# Antibody Fv variants against a DUF192 domain-containing protein

Target, a DUF192 domain-containing protein from Bacillota: MRLVNESNGIELAADVKIADTFFSRFKGLMLTDSLPVGHGLYIQPCRSIHTFFMNYSIDVLYINENYEIVGADEQLEPAKMGKRYKGAYSVFELPEGTIMNTGTKVGHSIKLIK

Starting Fv, with VH and VL each numbered sequentially: VH: QVQLQESGPGLVKPSETLSLTCTVSGFSSPLVHDHWVRQAPGKGLEWLGVINNDEDYSYNTPFTSRLTISVDTSKNQFSLKLSSVTAADTAVYYCARSDPAYSVHWGQGTLVTVSS VL: EIVLTQSPDFQSVTPKEKVTITCRASQSVKVFLHWYQQKPDQSPKLLIKHASILDSGIPSRFSGSGSGTDFTLTINSLEAEDAATYYCQQDKEDPLTFGQGTKLEIK

The two are predicted to dock like this:
């Protein structure tokens, strides 16, 4: 699946995987070596994330039920807990730098396309 | 420093509900997983289910119709209810808590006997 | 459901010898496989997390290896206090499952 910023037309990721079971949502990207450019993880439902057992930083977008960005963590370091944002329903985990490089901001709308 | 303690009746009659509470003391995190595990006499470990502080849960398949796990975050407690018990439910019941760093703490276990 | 099969079920061992216990998963659990020790009338005690990471305070004679479907717990120089039942456990997918156990006794 592809992730697009509808507010500016820029693709955020070309290959997004989904985590939607109790243990897969908790596992996330644990014990992976990298998240390559163009890849992402959609965690749904999810209000916050963690980076325990990771060796690299990521960008995180916090999304409401209308696919609007209500929070963003840029360069979330390993062994941290992400912030909690009011109205968050799900999250996208993206390669470090994706938010800055695409001009993505809180308040933008996004879309996940099959 | 984190301690878990099971409490509840040690004897339950067939067809009634087994009810246990786990009380947690010491340091805690909002991102914990609270588990119930049991062990029948002379048998292996059997996972019953898990709950988190958002009340999301997952139950082992044989128990989905009989099991309720609940959490009371204000008391740092979580509980087990297993309905319609039989002699096959006689076991030591353990509570356990894990966190995102996979630090795991277990209660001491409590024997529950199902007998007339 | 992921079935974990341990081998052997039982082993009688001499102190200071090397002990190897295996765990085979019915499908890949990646590295989401953990090892527990349980002594009589005690709660399970975590030894190894994520296949190979030693839990805090566990002696270095314990080690774990493997990924996917085949995993090994090794005790390099067995001590008398290592007499126990050992379980593997996966949490890669729902439901969480344990192996059937391996009982170690001292000769």
């Amino acid at each position: 699946m592809r992730l697009v910023n509808e507010s500016n037309g820029i693709e955020l990721a070309a290959d997004v995987k989904i985590a939607d079971t109790f243990f897969s949502r908790f596992k996330g990207l644990m014990l992976t070596d990298s998240l390559p450019v163009g890849h992402g993880l959609y965690i749904q439902p999810c209000r916050s994330i963690h980076t325990f057992f990771m060796n690299y930083s990521i960008d995180v977008l916090y999304i409401n039920e209308n696919y609007e960005i209500v929070g963003a963590d840029e360069q979330l370091e390993p062994a941290k807990m992400g912030k909690r944002y009011k109205g968050a329903y799900s999250v996208f985990e993206l390669p470090e730098g994706t938010i800055m490089n695409t001009g993505t901001k809180v308040g933008h709308s996004i879309k996940l396309i099959k | 420093q984190v301690q878990l303690q099971e409490s509840g009746p040690g004897l339950v009659k067939p067809s009634e509900t087994l009810s246990l509470t786990c009380t947690v003391s010491g340091f805690s995190s909002p991102l914990v997983h609270d588990h119930w595990v049991r062990q029948a006499p002379g048998k292996g470990l059997e996972w019953l289910g898990v709950i988190n502080n958002d009340e999301d849960y997952s139950y082992n398949t044989p128990f989905t119709s009989r099991l309720t796990i609940s959490v009371d975050t204000s008391k740092n407690q979580f509980s087990l209810k297993l309905s319609s018990v039989t002699a096959a439910d006689t076991a030591v019941y353990y509570c356990a808590r894990s966190d995102p760093a996979y630090s795991v703490h277990w209660g001491q276990g409590t024997l529950v006997t199902v007998s007339s | 459901e992921i079935v974990l099969t341990q081998s052997p079920d039982f082993q009688s061992v001499t102190p200071k010898e090397k002990v190897t216990i295996t765990c085979r998963a019915s499908q890949s659990v990646k590295v989401f496989l953990h090892w527990y020790q349980q002594k009589p009338d005690q709660s399970p005690k975590l030894l190894i997390k994520h296949a190979s990471i030693l839990d805090s305070g566990i002696p270095s004679r314990f080690s774990g290896s493997g990924s996917g479907t085949d995993f090994t717990l090794t005790i390099n120089s067995l001590e008398a206090e290592d007499a126990a039942t050992y379980y593997c456990q996966q949490d890669k997918e729902d439901p969480l499952t344990f192996g059937q156990g391996t009982k170690l006794e001292i000769k």

All structures and outcomes here come from computation, not from experiment.

## Round 1

The substitutions are VH Leu31→Ile and VL Val31→Tyr. The leucine rests against target Met81, the valine against target Leu31. Is this variant predicted to bind worse than the starting design?

No, it is better, and becomes the current lead. The isoleucine keeps the Met81 contact, now shared by VH Pro100, while the tyrosine only grazes target Leu31. Improved packing around Met81 may be responsible, but neither substitution is tested alone.

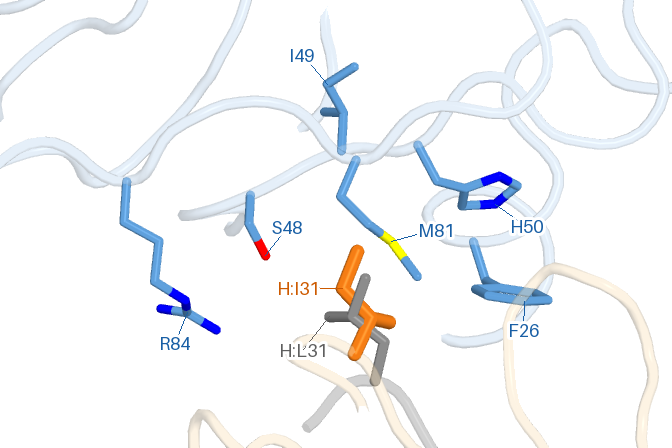
VH Leu31→Ile (old side chain gray, new orange) with target residues in blue, including Phe26, His50 and Met81. These views use one predicted model apiece and draw its polar contacts as dashes; some don't hold up in repeat predictions, and the text doesn't count them.

## Round 2

VH Asp54→Trp is paired with VL Lys92→Met. The aspartate forms salt bridges with target Arg47 and Arg84; the lysine brushes target Phe23 and Ser24. How would the pair change the predicted interaction?

It would weaken it, so the lead stays. The variant cannot be placed reliably on the target, but losing a negative charge beside two arginines is a plausible cost.

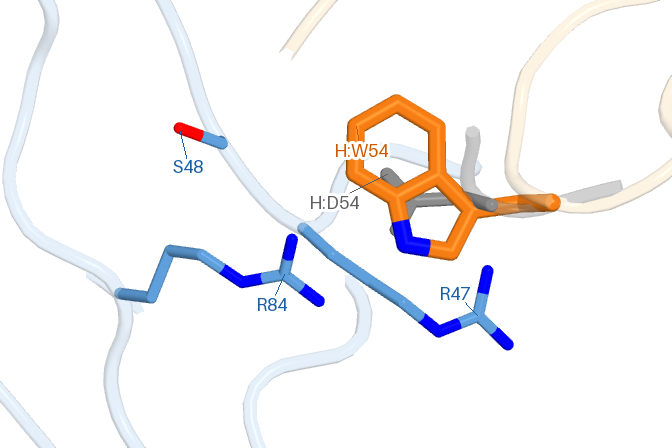
VH Asp54→Trp with target Arg47, Ser48 and Arg84.

## Round 3

VH Asn53→Tyr comes with VL Phe32→Asn. The asparagine at VH 53 scarcely reaches target Arg84, whereas the phenylalanine lies against target Lys27, Met30 and Leu31. Does predicted binding go up, go down or stay flat?

Down. No dependable model of the complex emerges. A small amide probably cannot replace the ring's nonpolar packing, though the tyrosine may contribute too.

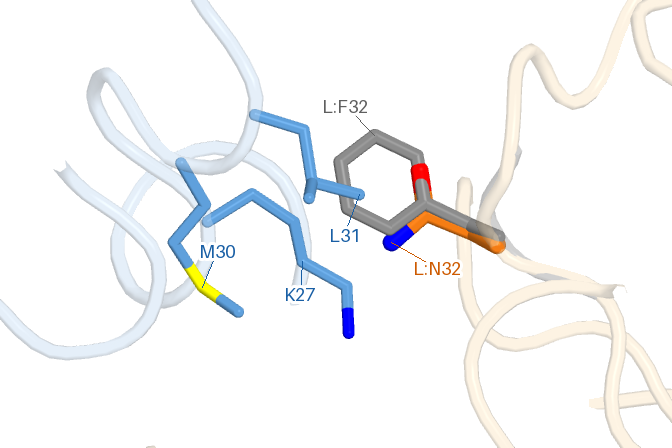
VL Phe32→Asn, overlaid on the lead's pose, with target Lys27, Met30 and Leu31.

## Round 4

VH Pro30→Arg replaces a residue that contacts target Met81. Is the variant expected to bind worse than the current lead?

No, it is about equivalent, and is not kept. The arginine hydrogen-bonds to the target's Gly82 backbone, and VH Ile31 gains contact with target Ser48. Repulsion from nearby target Arg84 may cancel these gains.

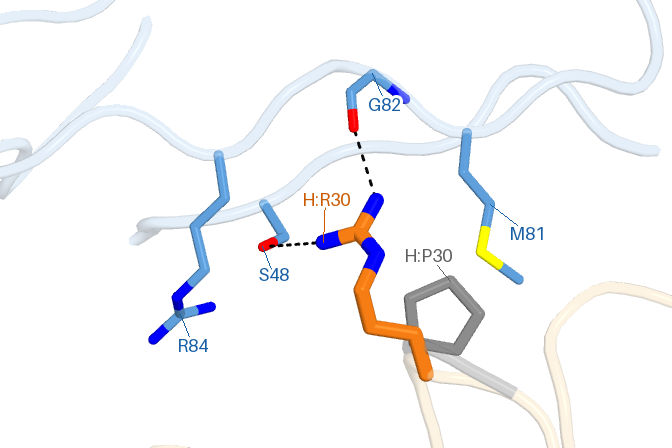
VH Pro30→Arg with target Met81, Gly82 and Arg84.

## Round 5

VH Pro30→Asp is combined with VL Pro95→Thr. The VH proline sits against target Met81; the VL proline has no stable target contact. What would this do to the modelled interaction?

It would strengthen it greatly, and both substitutions enter the lead. The aspartate makes no lasting contact, and the threonine just brushes target Phe23. Elsewhere, VH Ile31 gains target Phe26, VH His33 gains target Phe23, and VL Asp91 adds a backbone hydrogen bond with target Lys27, while VL Asp94 loses target Phe22 and Phe23. The benefit looks indirect: removing one or both rigid prolines may let the loops resettle.

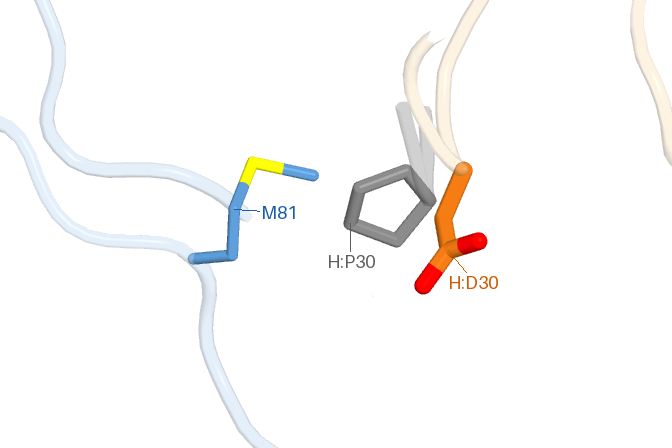
VH Pro30→Asp with target Met81.

## Round 6

VH Asn52→Arg and VH Tyr102→Asn alter residues that touch target Phe22 and Phe53, respectively. Up, down or flat: where does computed binding go?

Sharply down. Both contacts persist, and the arginine hydrogen-bonds to the Phe22 backbone, but it sits near target Arg25. VH Trp47 loses target Phe23, and VH Asp54 loses its salt bridge to target Arg84. Charge repulsion and the missing aromatic ring could both matter.

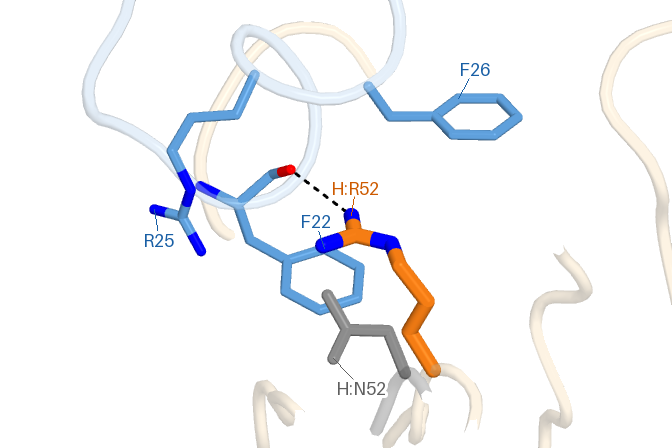
VH Asn52→Arg with target Phe22, Arg25 and Phe26.

## Round 7

VH Pro100→Asn accompanies VL Thr95→Glu. The proline nestles among target Phe26, His50, Phe52 and Met81; the threonine skims target Phe23. Is predicted binding worse than the current lead's?

Yes, far worse. The asparagine keeps the aromatic neighbours but loses Met81, and the glutamate still only skims Phe23. A polar amide may suit this largely nonpolar pocket poorly, although the glutamate's effect cannot be separated.

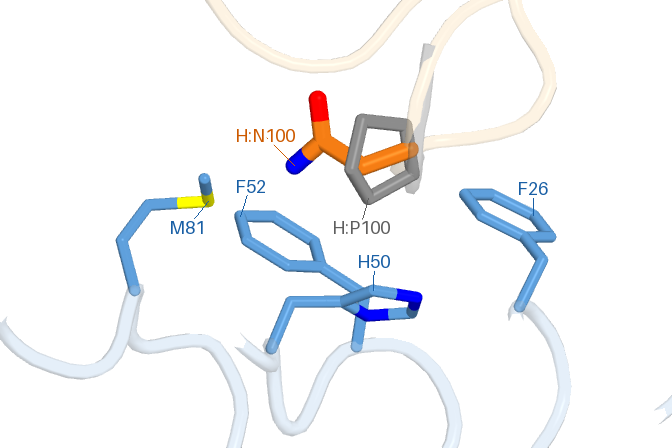
VH Pro100→Asn with target Phe26, His50, Phe52 and Met81.

## Round 8

VH Pro100→His changes only that proline, amid the same target residues. How would it alter the predicted interaction?

It would weaken it. Histidine meets the aromatic residues but misses target Met81. VH Ala101 also loses target Phe52, and VL Asp91 its backbone hydrogen bond with target Lys27, suggesting that the larger ring disturbs the surrounding fit.

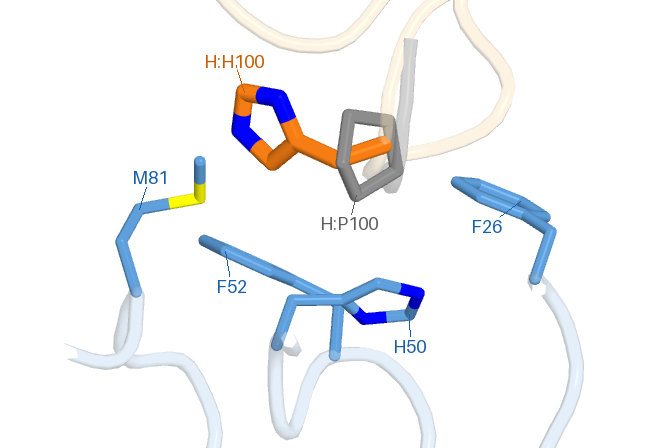
VH Pro100→His with target Phe26, His50, Phe52 and Met81.

## Round 9

VH Ser98→Leu replaces a CDR-H3 residue with no consistent target contact. Is expected binding up, down or flat?

Up, and the substitution joins the lead. Leucine reaches target Phe26, and VL His50 gains target Met30. The longer, nonpolar side chain probably fills space that serine leaves empty.

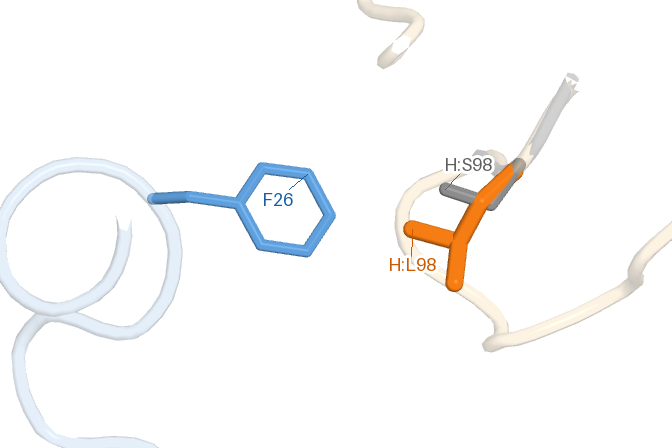
VH Ser98→Leu with target Phe26.

## Round 10

VH Asp30→Tyr is paired with VL Tyr31→Leu. In the current lead, the aspartate lightly touches target Met81 and Arg84, and the VL tyrosine grazes target Leu31. Is the variant predicted to bind worse?

No, it is roughly equivalent, so the lead stands. VH Tyr30 lies against target Ser48, Met81 and Arg84 and hydrogen-bonds to the Gly82 backbone, while the new leucine packs against target Leu31. These added contacts do not explain the unchanged result.

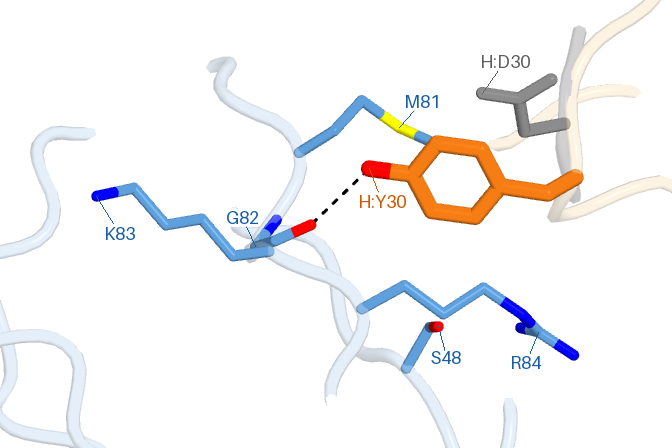
VH Asp30→Tyr with target Ser48, Met81, Gly82 and Arg84.

## Round 11

VH Pro100→Gly removes the ring that contacts target Phe26, His50, Phe52 and Met81. How would the computed interaction respond?

It would weaken greatly. Glycine only grazes the pocket and misses Met81, and VL Glu93 loses a backbone hydrogen bond with target Thr21. Lost packing and a more flexible loop are likely causes.

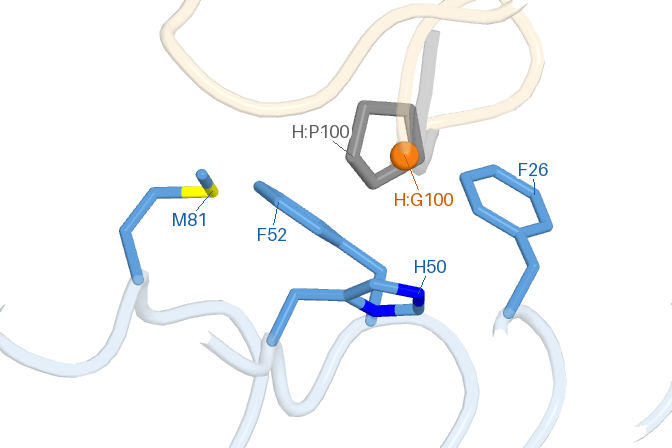
VH Pro100→Gly with target Phe26, His50, Phe52 and Met81.

## Round 12

VL Asp91→Gln and VL Glu93→Leu both fall in CDR-L3. The aspartate contacts target Phe23 and holds target Lys27 through a salt bridge and a backbone hydrogen bond. The glutamate hydrogen-bonds with target Thr21 and, backbone to backbone, with Phe23. Is predicted binding up, down or flat?

Far down. The variant's placement is too uncertain to read contacts from. Glutamine cannot form a salt bridge and leucine's side chain cannot hydrogen-bond, so either could undo this polar network.

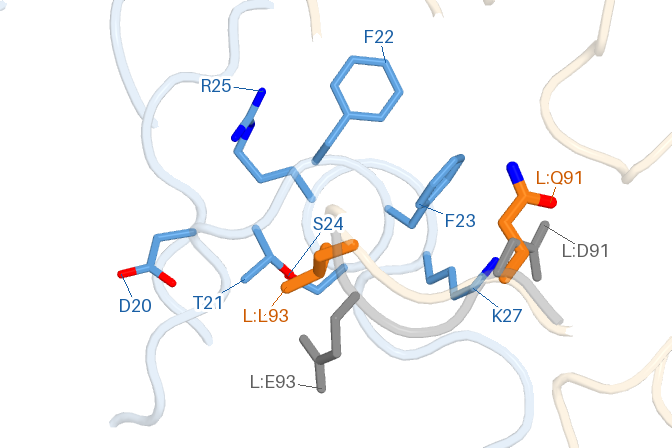
VL Asp91→Gln and Glu93→Leu, overlaid on the lead's pose, with target Thr21, Phe23 and Lys27.

## Round 13

VH Val50→Ile comes with VH Asp99→Ala. The valine sits against target Phe22 and Phe23; the aspartate brushes target Phe26. Is modelled binding worse than the current lead's?

Yes, much worse. Isoleucine keeps both contacts, while alanine has no stable partner. VH Trp47, VH Asn52 and VL Phe32 lose target Phe23, Phe22 and Met30, respectively. Extra bulk may crowd the site, or the aspartate may help shape CDR-H3.

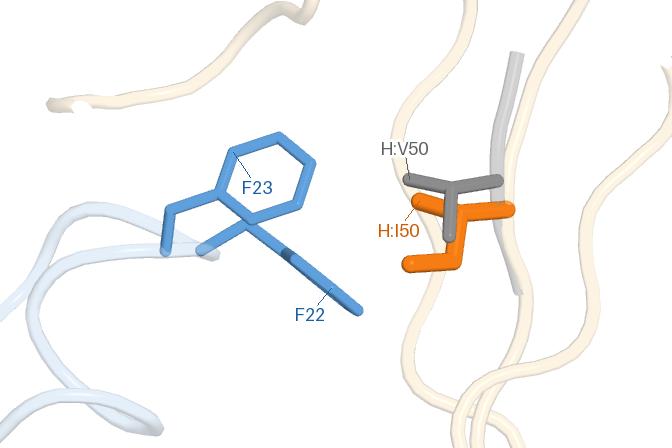
VH Val50→Ile with target Phe22 and Phe23.

## Round 14

VH His33→Arg is combined with VH His35→Trp. The first histidine touches target Phe22, Phe23 and Phe26, the second only Phe23. How would the pair change the predicted interaction?

It would weaken it severely. The arginine retains those contacts but approaches target Lys27, and the tryptophan makes no steady contact. VL Phe32 and VL His50 lose target Met30, although VH Asp54 gains a salt bridge with target Arg47. Repulsion, crowding or both may be responsible.

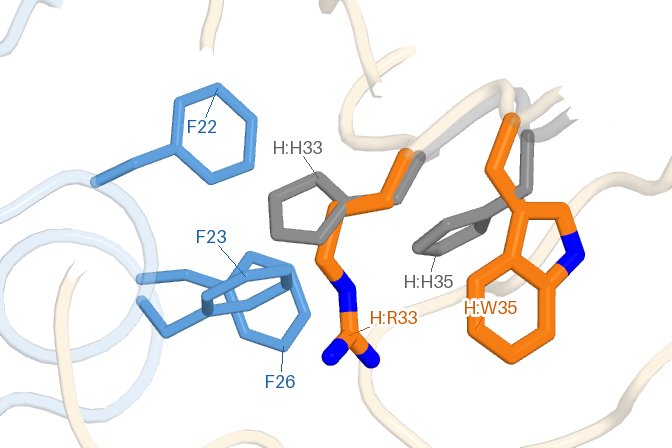
VH His33→Arg and His35→Trp with target Phe22, Phe23 and Phe26.

## Round 15

VH Ala101→Thr changes a residue resting on target Phe52. Does computed binding move up, move down or stay flat?

It stays about flat, and the lead is unchanged. Threonine keeps the same contact, suggesting room for a slightly larger side chain.

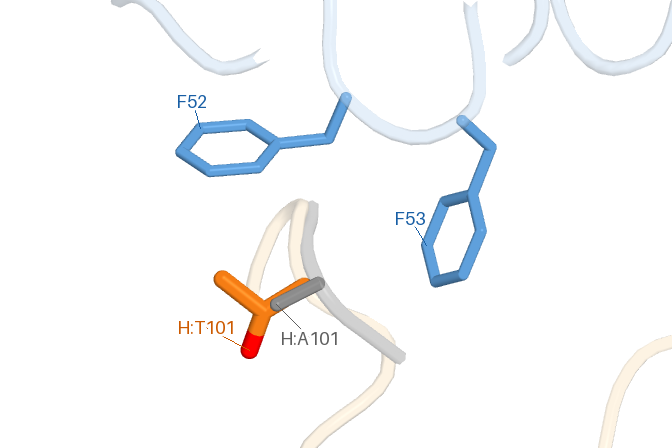
VH Ala101→Thr with target Phe52 and Phe53.

## What this target wants from a binder

The round 9 design ranks best, with predicted binding far better than the start's. It carries VH Pro30→Asp, Leu31→Ile and Ser98→Leu, plus VL Val31→Tyr and Pro95→Thr.

Final sequence: VH: QVQLQESGPGLVKPSETLSLTCTVSGFSSDIVHDHWVRQAPGKGLEWLGVINNDEDYSYNTPFTSRLTISVDTSKNQFSLKLSSVTAADTAVYYCARLDPAYSVHWGQGTLVTVSS VL: EIVLTQSPDFQSVTPKEKVTITCRASQSVKYFLHWYQQKPDQSPKLLIKHASILDSGIPSRFSGSGSGTDFTLTINSLEAEDAATYYCQQDKEDTLTFGQGTKLEIK

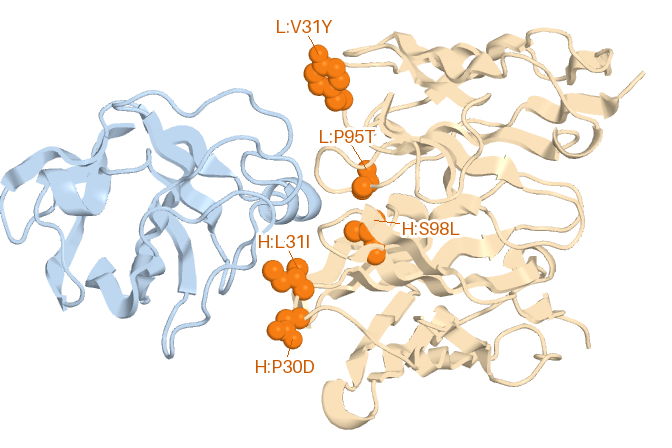
The final complex, with the target pale blue, the binder pale orange and side chains that differ from the start as orange spheres.

The predictions favor close packing around the target's helical Phe22, Phe23 and Phe26, supplied by VH Ile31, His33, His35, Trp47, Val50 and Leu98 and VL Leu96. They prefer compact, rigid proline at VH 100, where every replacement tried loses target Met81. Aromatic VL Phe32 covers target Met30 and Leu31, and VH Tyr102 covers target Phe53.

Around this core, they favor acidic partners: VH Asp54 for target Arg84, VH Asp56 for target Arg25, VL Asp91 for target Lys27 and VL Glu93 for target Thr21. VH 30 and 101 tolerate some variety.

They disfavor replacing VH Pro100 and, on the evidence of paired substitutions, placing positive charge near target Arg25 or Lys27, enlarging VH 35 or 50, or giving up the acidic and aromatic contacts.